Side-chain replacements in a minibinder directed at an insect adenylate kinase

The target was the adenylate kinase isoenzyme 6 homolog from Endopterygota, or possibly one domain of it. Its binding site was a mostly helical surface on which hydrophobic side chains lay among polar and charged ones.

Target sequence: MSEPEPDVKPNILITGTPGAGKSYLCERIASELKFEWLDCSKIAKEKNFVEEYDEEYDCPILDEEKLMDHLEPLMAKGGNVVEYHGCDFFPERWFQAVFVVTCPNTTLYDRLKERNYNEKKLASNIQCEIFGTILEEARDSYKSDIVFELKGETKADAHISIKTVKNWYRMWKRK

Starting binder sequence: MSEKEEIMEELRKLQEKFERQLESGEGDAEEIEKKLRLVEYLMDLAEQDPGALDFIQFMIKSLK

This is the structural model for those sequences.
């Protein structure tokens, strides 16, 4: 009879610009690690964690405090893959690794133009990826040794990315 | 004039505009520097990837 896993499992953040490939990875990583997938955008929408609405960018503005209050007891349990397109308001203590998913700018443009975005919202998301804004935010908000970059363009990239996260978890367990 | 040449000329005009704004001190320097870096990226992309011209045209529109 094998021993159960340790009481505490890690939490990981998978972040990146909308369209970079986060959800595809999160679903598979959560399944592979037997973690819970916490899709923050979906949770915020379903729970109505909205402070106000931005008419210019045609999007809701997240109520970060309500989201964090909802997530806190889940983070305490461990074993979560958290997905969000931002990263700088989460408590640093929540995550043992932060993975930033990137993809080529023209690929991101092709993916996002199929969404029903106004031009300002589309351009804003593309500029975010061009300037590496999410990666910079992650490196400013978390210790450098827990921030990693994953590629989100192709299925081959996804396989490599999933293996990278699995390898990270294997090494983390050996500590 | 080819589509690429037209795009490069529009990008050059934007580059000159933003450079002039930085030199005069008019406007938010950090925002203008970001726009200038974007123009430089788009000029480089136009030279390297002929398949990206539609994307570049969209980004030019967002800078105007």
């Amino acid at each position: 009879m094998s021993e159960p896993e340790p009481d505490v499992k890690p939490n990981i953040l998978i972040t990146g610009t909308p369209g970079a490939g986060k959800s595809y990875l999160c679903e598979r990583i959560a399944s592979e690690l037997k973690f819970e997938w916490l899709d923050c955008s979906k949770i915020a929408k379903e729970k109505n964690f909205v402070e106000e609405y931005d008419e210019e960018y045609d999007c809701p503005i997240l109520d970060e405090e309500k989201l964090m209050d909802h997530l806190e007891p889940l983070m305490a349990k461990g074993g979560n893959v958290v997905e969000y397109h931002g990263c700088d308001f989460f408590p640093e203590r929540w995550f043992q690794a932060v993975f930033v998913v990137t993809c080529p700018n023209t690929t991101l443009y092709d993916r996002l133009k199929e969404r029903n975005y106004n031009e300002k919202k589309l351009a804003s998301n593309i500029q975010c990826e061009i300037f590496g804004t999410i990666l910079e935010e992650a490196r400013d908000s978390y210790k450098s040794d827990i921030v990693f970059e994953l590629k989100g363009e192709t299925k081959a990239d996804a396989h490599i990315s999933i293996k990278t996260v699995k390898n990270w978890y294997r090494m983390w367990k050996r500590k | 004039m080819s589509e690429k040449e037209e795009i490069m000329e529009e990008l050059r005009k934007l580059q000159e505009k933003f450079e002039r704004q930085l030199e005069s001190g008019e406007g938010d320097a950090e925002e203008i520097e970001k726009k200038l870096r974007l123009v430089e990226y788009l000029m480089d992309l136009a030279e390297q990837d002929p398949g990206a011209l539609d994307f570049i045209q969209f980004m030019i529109k967002s800078l105007k």

All structures and changes in binding described here were predicted by computation, and none was measured.

The 64-residue binder met the target, whose site residues are all numbered above 100, through its second and third helices. From the second, Arg37 rested on Phe131, Leu38 on Gln127 and Ile130, and Tyr41 on Asn105 and Ile130. From the third, Phe55, Phe58 and Met59 covered the surface around Tyr109, Ala123 and Ile126, while Lys61 paired with Glu119. Each variant was made from the best design so far, termed the baseline.

The first replacement, D54A, removed a third-helix aspartate that only grazed the target's Tyr109. The predicted outcome for engagement of the target was a loss. Alanine grazed the same ring, and the binder's Leu38 lost its contact with Ile130. The local contacts did not explain the result.

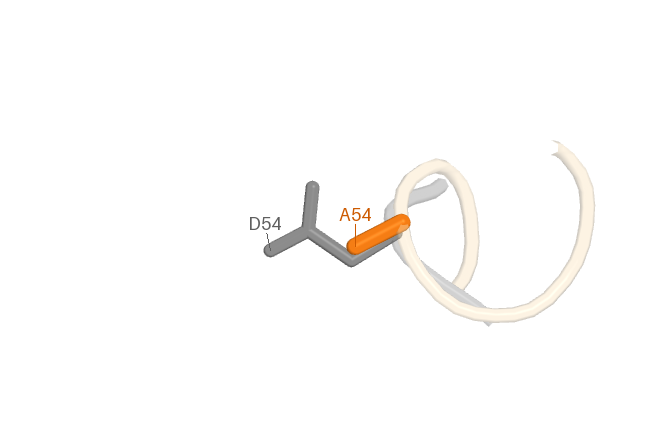
D54A, with the old side chain in gray and the new in orange; target residues, blue in the close-ups, are here too distant to be drawn. In every panel, a dashed line is a polar contact in that particular model; the discussion ignores those that don't recur across predictions.

R37P placed proline in the second helix, where arginine had rested on the target's Phe131. The target was predicted to find this variant a looser partner. Proline scarcely reached the ring and, lacking a backbone amide hydrogen, may also have disturbed the helix.

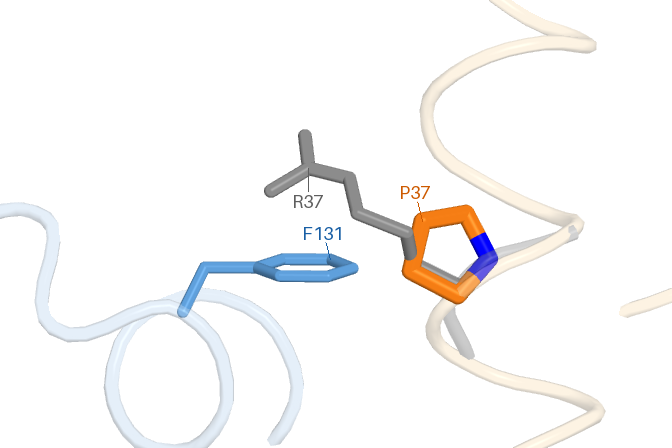
R37P beside the target's Phe131.

Y41F and D49N were introduced together. The binder's Tyr41 had hydrogen-bonded to the target's Asn105 and lain against it and Ile130, whereas Asp49, in a loop, had no lasting contact. With this pair, predicted binding improved greatly, and the variant became the baseline.

The binder shifted on the target. Phe41 lay against Asn105, Thr106, Ile126 and Ile130, and Asn49 hydrogen-bonded to Asp110. The binder's Leu45 settled on Thr106 and Tyr109, and Gln48 hydrogen-bonded to Thr106, although Arg37 left Phe131, Leu38 left Ile130 and Phe55 left Thr106. Losing the hydroxyl plausibly let the ring sit closer to the isoleucines, while a neutral amide could approach Asp110 without repulsion. Neither replacement was tested alone, so the credit could not be divided.

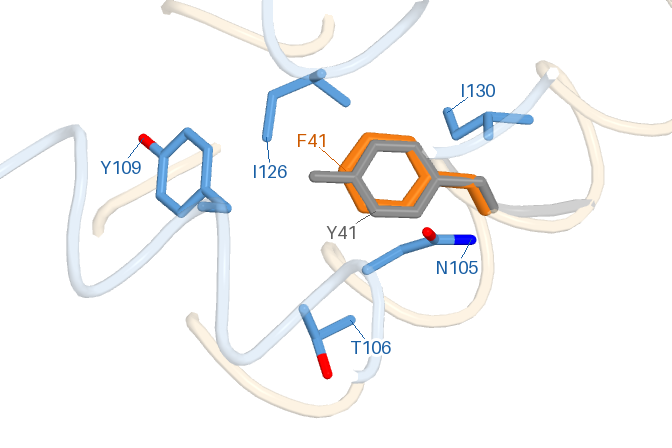
Y41F among the target's Asn105, Thr106, Tyr109, Ile126 and Ile130, with the earlier binder superimposed on the variant's pose.

D44A shortened a second-helix aspartate that brushed the target's Thr106. The computed outcome was an improvement, and D44A joined Y41F and D49N in the baseline. Alanine also only brushed Thr106, but further along the helix Lys34 gained a salt bridge to the target's Glu136, Arg37 hydrogen-bonded to the backbone of Ile130, and Leu38 exchanged Gln127 for Ile130. The benefit was probably indirect, since alanine favors helices and carries no charge to be stripped of water.

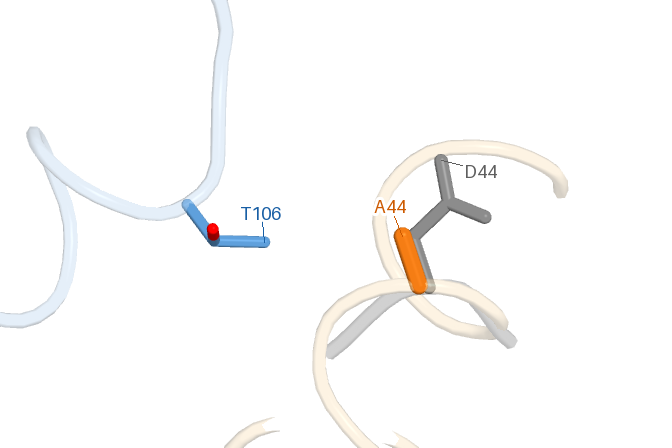
D44A beside the target's Thr106.

F55W enlarged a third-helix ring that lay against the target's Tyr109, Leu122, Ala123 and Ile126. In the model this made the binder a looser partner. Tryptophan kept those neighbors and added contact with Glu119, including a hydrogen bond to its backbone. However, the binder's Arg37 and Leu38 lost their hold on Ile130, and Phe58 left Ala123, suggesting that the larger ring was accommodated at the expense of other contacts.

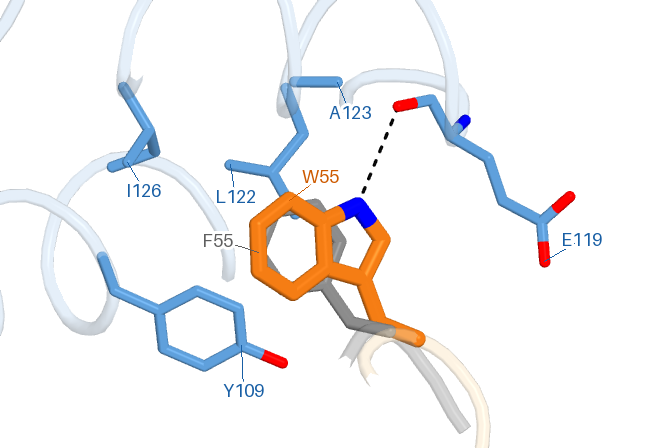
F55W with the target's Tyr109, Glu119, Leu122, Ala123 and Ile126.

Another variant combined E30R and K34R. The binder's Glu30 had sat near the similarly charged Glu136 of the target, while Lys34 had paired with Glu136 and leaned on Phe131. With both replacements, predicted binding held about steady, and the baseline was kept. Both arginines formed salt bridges to Glu136, and Arg34 still lay on Phe131. The added charge pairing brought no evident gain, perhaps because water competes well for such groups.

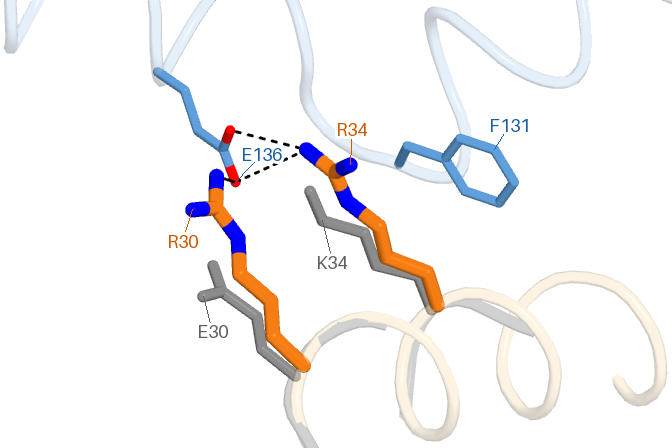
E30R and K34R with the target's Phe131 and Glu136.

K34R was then made alone, replacing the lysine that touched the target's Phe131 and Glu136. The predicted outcome was a loss. Arginine kept Phe131 but formed no salt bridge, and the binder's Arg37 and Leu38 lost their contacts with Ile130. Positive charge alone seemed insufficient, and the broader arginine group may have fitted less well than lysine.

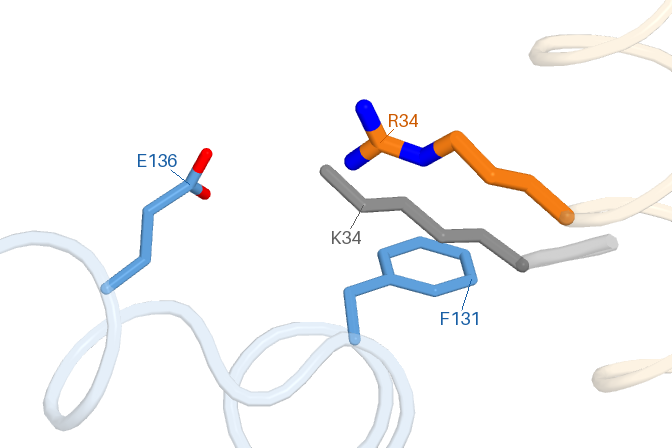
K34R with the target's Phe131 and Glu136.

K34Q and L38T altered that same lysine and the leucine resting on the target's Ile130 and Phe131. The target was expected to find this binder a looser partner. Gln34 retained Phe131 without the salt bridge, and Thr38 only skimmed Gln127, Ile130 and Phe131. The binder's Arg37, Phe55 and Phe58 also lost contacts. Either the missing charge or the smaller, more polar side chain at position 38 could have been responsible.

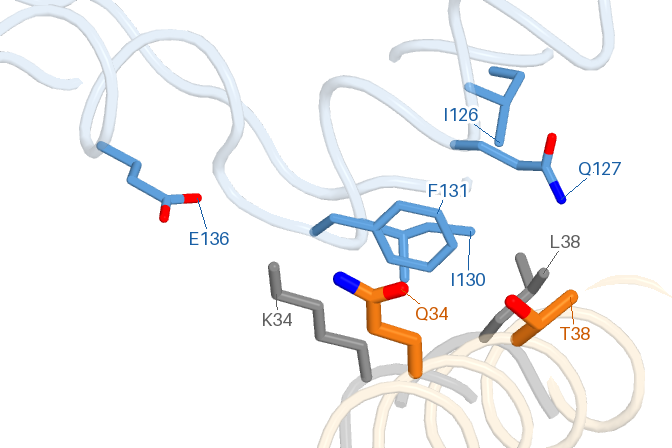
K34Q and L38T with the target's Ile126, Gln127, Ile130, Phe131 and Glu136.

E30R alone reversed the charge of the glutamate near the target's Glu136. Modelled binding stayed about the same, and the replacement was not retained. Arg30 made no persistent contact with the target, which suggested that the original proximity of like charges had cost little.

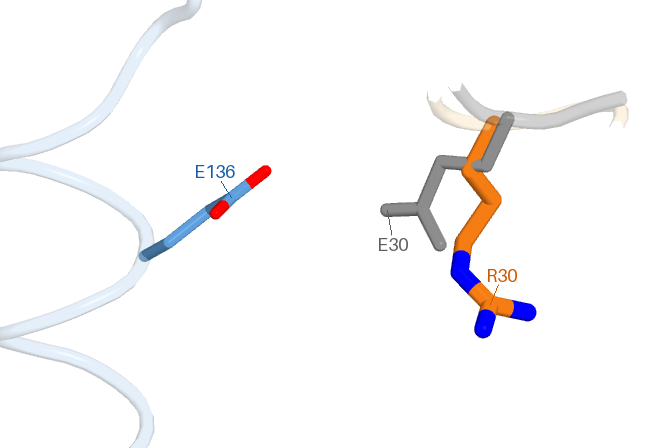
E30R and the target's Glu136.

K34R was next paired with R37M. The lysine had engaged the target's Phe131 and Glu136, and Arg37 had hydrogen-bonded to the backbone of Ile130. The computed result was weaker engagement. Arg34 preserved the salt bridge this time, and Met37 lay against Ile130 and Phe131, but Leu38 left Ile130 and Phe55 left Ile126. Nonpolar contact may have been a poor substitute for the hydrogen bond, although K34R had also been unfavorable alone.

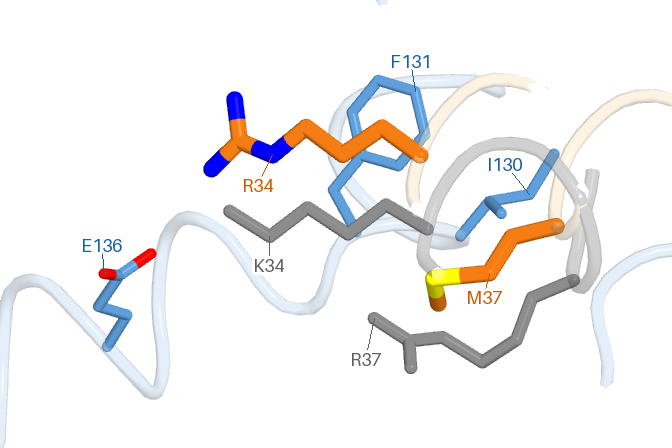
K34R and R37M with the target's Ile130, Phe131 and Glu136.

F55M put a flexible chain in place of the ring touching the target's Tyr109, Leu122, Ala123 and Ile126. The binder was predicted to become a much looser partner. Methionine gave up Ile126 while gaining a backbone hydrogen bond with Glu119. Elsewhere, the hydrogen bonds from the binder's Arg37 and Gln48 disappeared, and Leu45 left Thr106. Taken with F55W, this suggested that the site suited both the size and the flat shape of phenylalanine.

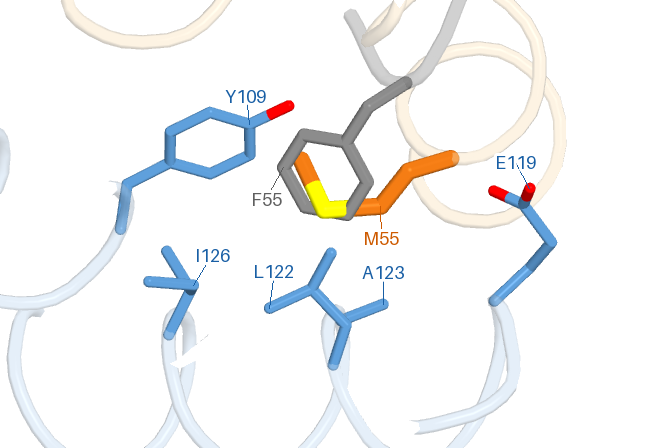
F55M with the target's Tyr109, Glu119, Leu122, Ala123 and Ile126.

K34Q and F55W together changed the lysine at the target's Phe131 and Glu136 and the phenylalanine spanning Tyr109 and Ile126. With them, predicted binding weakened greatly. Tryptophan again reached Glu119, glutamine gave up the salt bridge, Arg37 lost its hydrogen bond, and Leu38 moved from Ile130 and Phe131 to Gln127. The loss exceeded that of F55W alone, implying that Lys34 contributed, probably through its charge pair.

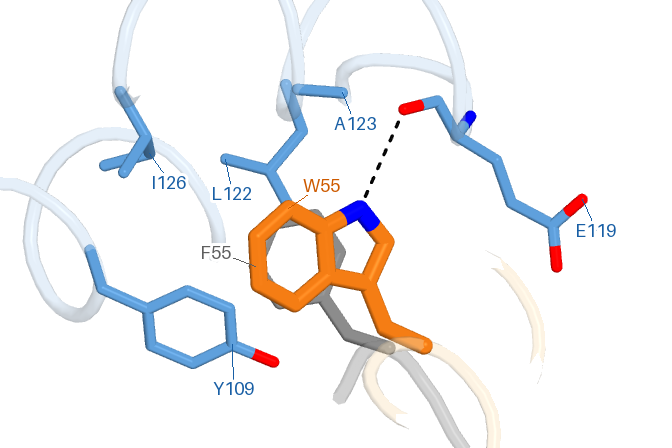
F55W in the double variant, with the target's Tyr109, Glu119, Leu122, Ala123 and Ile126.

F58R introduced a charge where a third-helix phenylalanine had rested on the target's Glu119, Lys120 and Ala123. The predicted outcome was a large loss. The variant could not be placed reliably on the target, so no new contacts could be assigned. The ring had presumably covered Ala123 and the hydrocarbon portions of its charged neighbors, a role for which arginine is poorly suited.

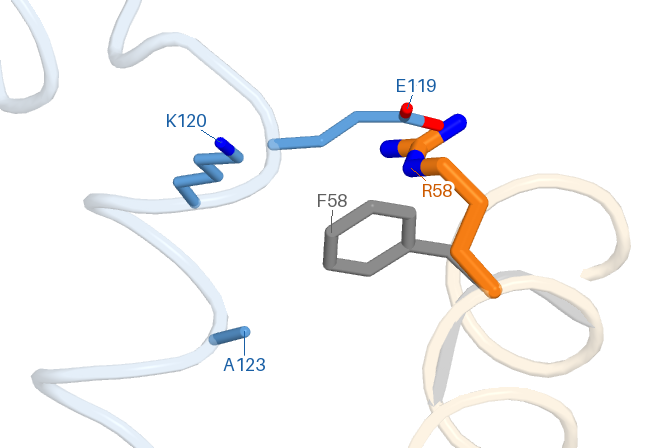
F58R superimposed on the baseline pose, with the target's Glu119, Lys120 and Ala123.

L45K replaced the second-helix leucine lying on the target's Thr106 and Tyr109. According to the prediction, the target would find this a far looser partner. Lysine kept Tyr109 and formed a salt bridge with Asp110, but both it and the binder's Gln48 lost Thr106, and Leu38 lost Ile130. The new charge pair apparently could not compensate for the close fit around Thr106.

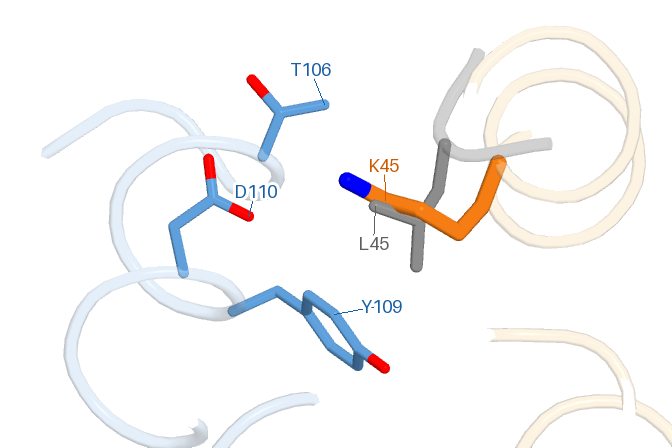
L45K with the target's Thr106, Tyr109 and Asp110.

L38S and N49Y changed the leucine on the target's Ile130 and Phe131 and the loop asparagine bonded to Asp110. With these, modelled binding fell sharply. Serine hardly reached the leucine's former partners, and tyrosine lay against Tyr109 and Asp110 without the hydrogen bond. The binder's Phe41 gained Tyr109, but Leu45 and Gln48 lost interactions with Thr106. Reduced hydrophobic cover and added bulk in the loop may both have contributed.

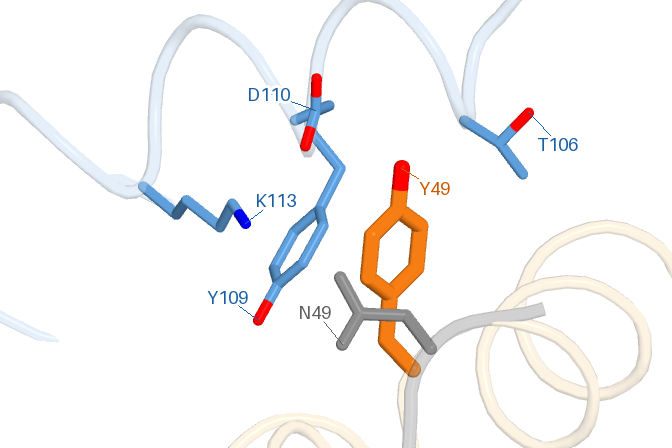
N49Y with the target's Thr106, Tyr109, Asp110 and Lys113.

N49Y was also combined with M59W, replacing the asparagine at the target's Asp110 and a methionine on Ala123 and Gln127. The computed outcome for engagement was a large loss. Tyr49 again lay on Tyr109 and Asp110, and Trp59 added Ile126, but the Lys34 salt bridge broke, Leu45 left Thr106 and Phe58 left Ala123. The larger rings may have unseated the binder. Both N49Y variants fared badly, which cast suspicion on that replacement without isolating it.

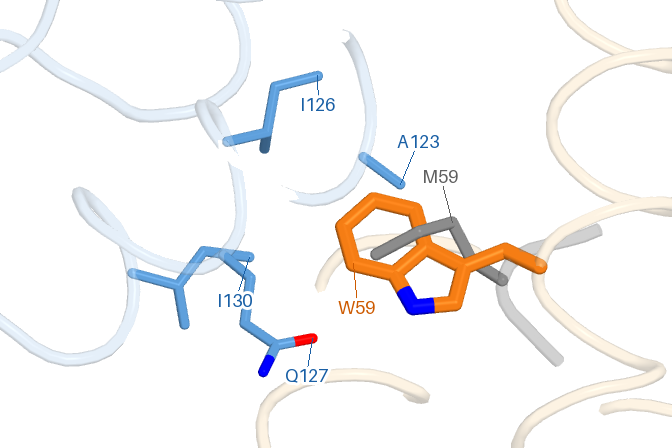
M59W with the target's Ala123, Ile126, Gln127 and Ile130.

E30N and A44L neutralized the glutamate near the target's Glu136 and enlarged the alanine that brushed Thr106. The resulting binder was predicted to be a looser partner. Asn30 had no stable contact. Leu44 pressed on Thr106, while Leu45 lost that residue, Leu38 lost Ile130 and Phe55 lost Ile126. Since position 30 had tolerated arginine, crowding at position 44 seemed the likelier cause, though it was not tested separately.

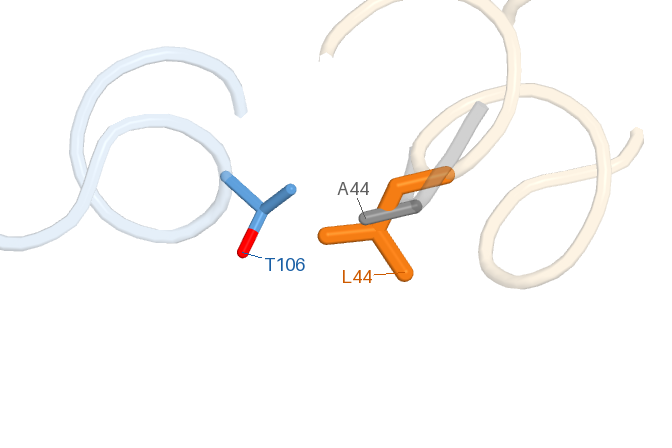
A44L beside the target's Thr106.

The best design overall carried Y41F, D44A and D49N. It was predicted to bind far better than the starting design, and its interface was modelled with confidence.

Final binder sequence: MSEKEEIMEELRKLQEKFERQLESGEGDAEEIEKKLRLVEFLMALAEQNPGALDFIQFMIKSLK

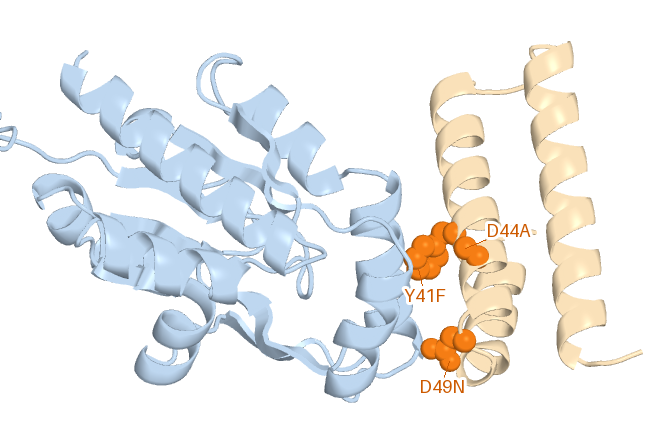
The final complex, with the target in pale blue, the binder in pale orange and the side chains that differ from the start as orange spheres.

Taken together, the predictions favored a closely fitted hydrophobic face across two binder helices. On the second, Leu38 covered the target's Ile130 and Phe131, Phe41 lay among Asn105, Thr106, Ile126 and Ile130, and Leu45 covered Thr106 and Tyr109. On the third, phenylalanine was preferred at position 55, against Tyr109, Leu122, Ala123 and Ile126, and at position 58, against Glu119, Lys120 and Ala123, with Met59 alongside on Ala123 and Gln127.

Around this face, the favored design supplied specific polar partners: Lys34 for the target's Glu136, Arg37 for the backbone of Ile130, Gln48 for Thr106 and a neutral Asn49 for Asp110. Small, uncharged alanine served best at position 44, while charge at position 30 mattered little. The predictions argued against proline at position 37, alanine in place of Asp54, positive charges at positions 45 and 58, and combinations that shrank Leu38 or added bulk at positions 44, 49 or 59. A new local contact often came with losses elsewhere, so the favored side chains were those that let both helices stay seated together.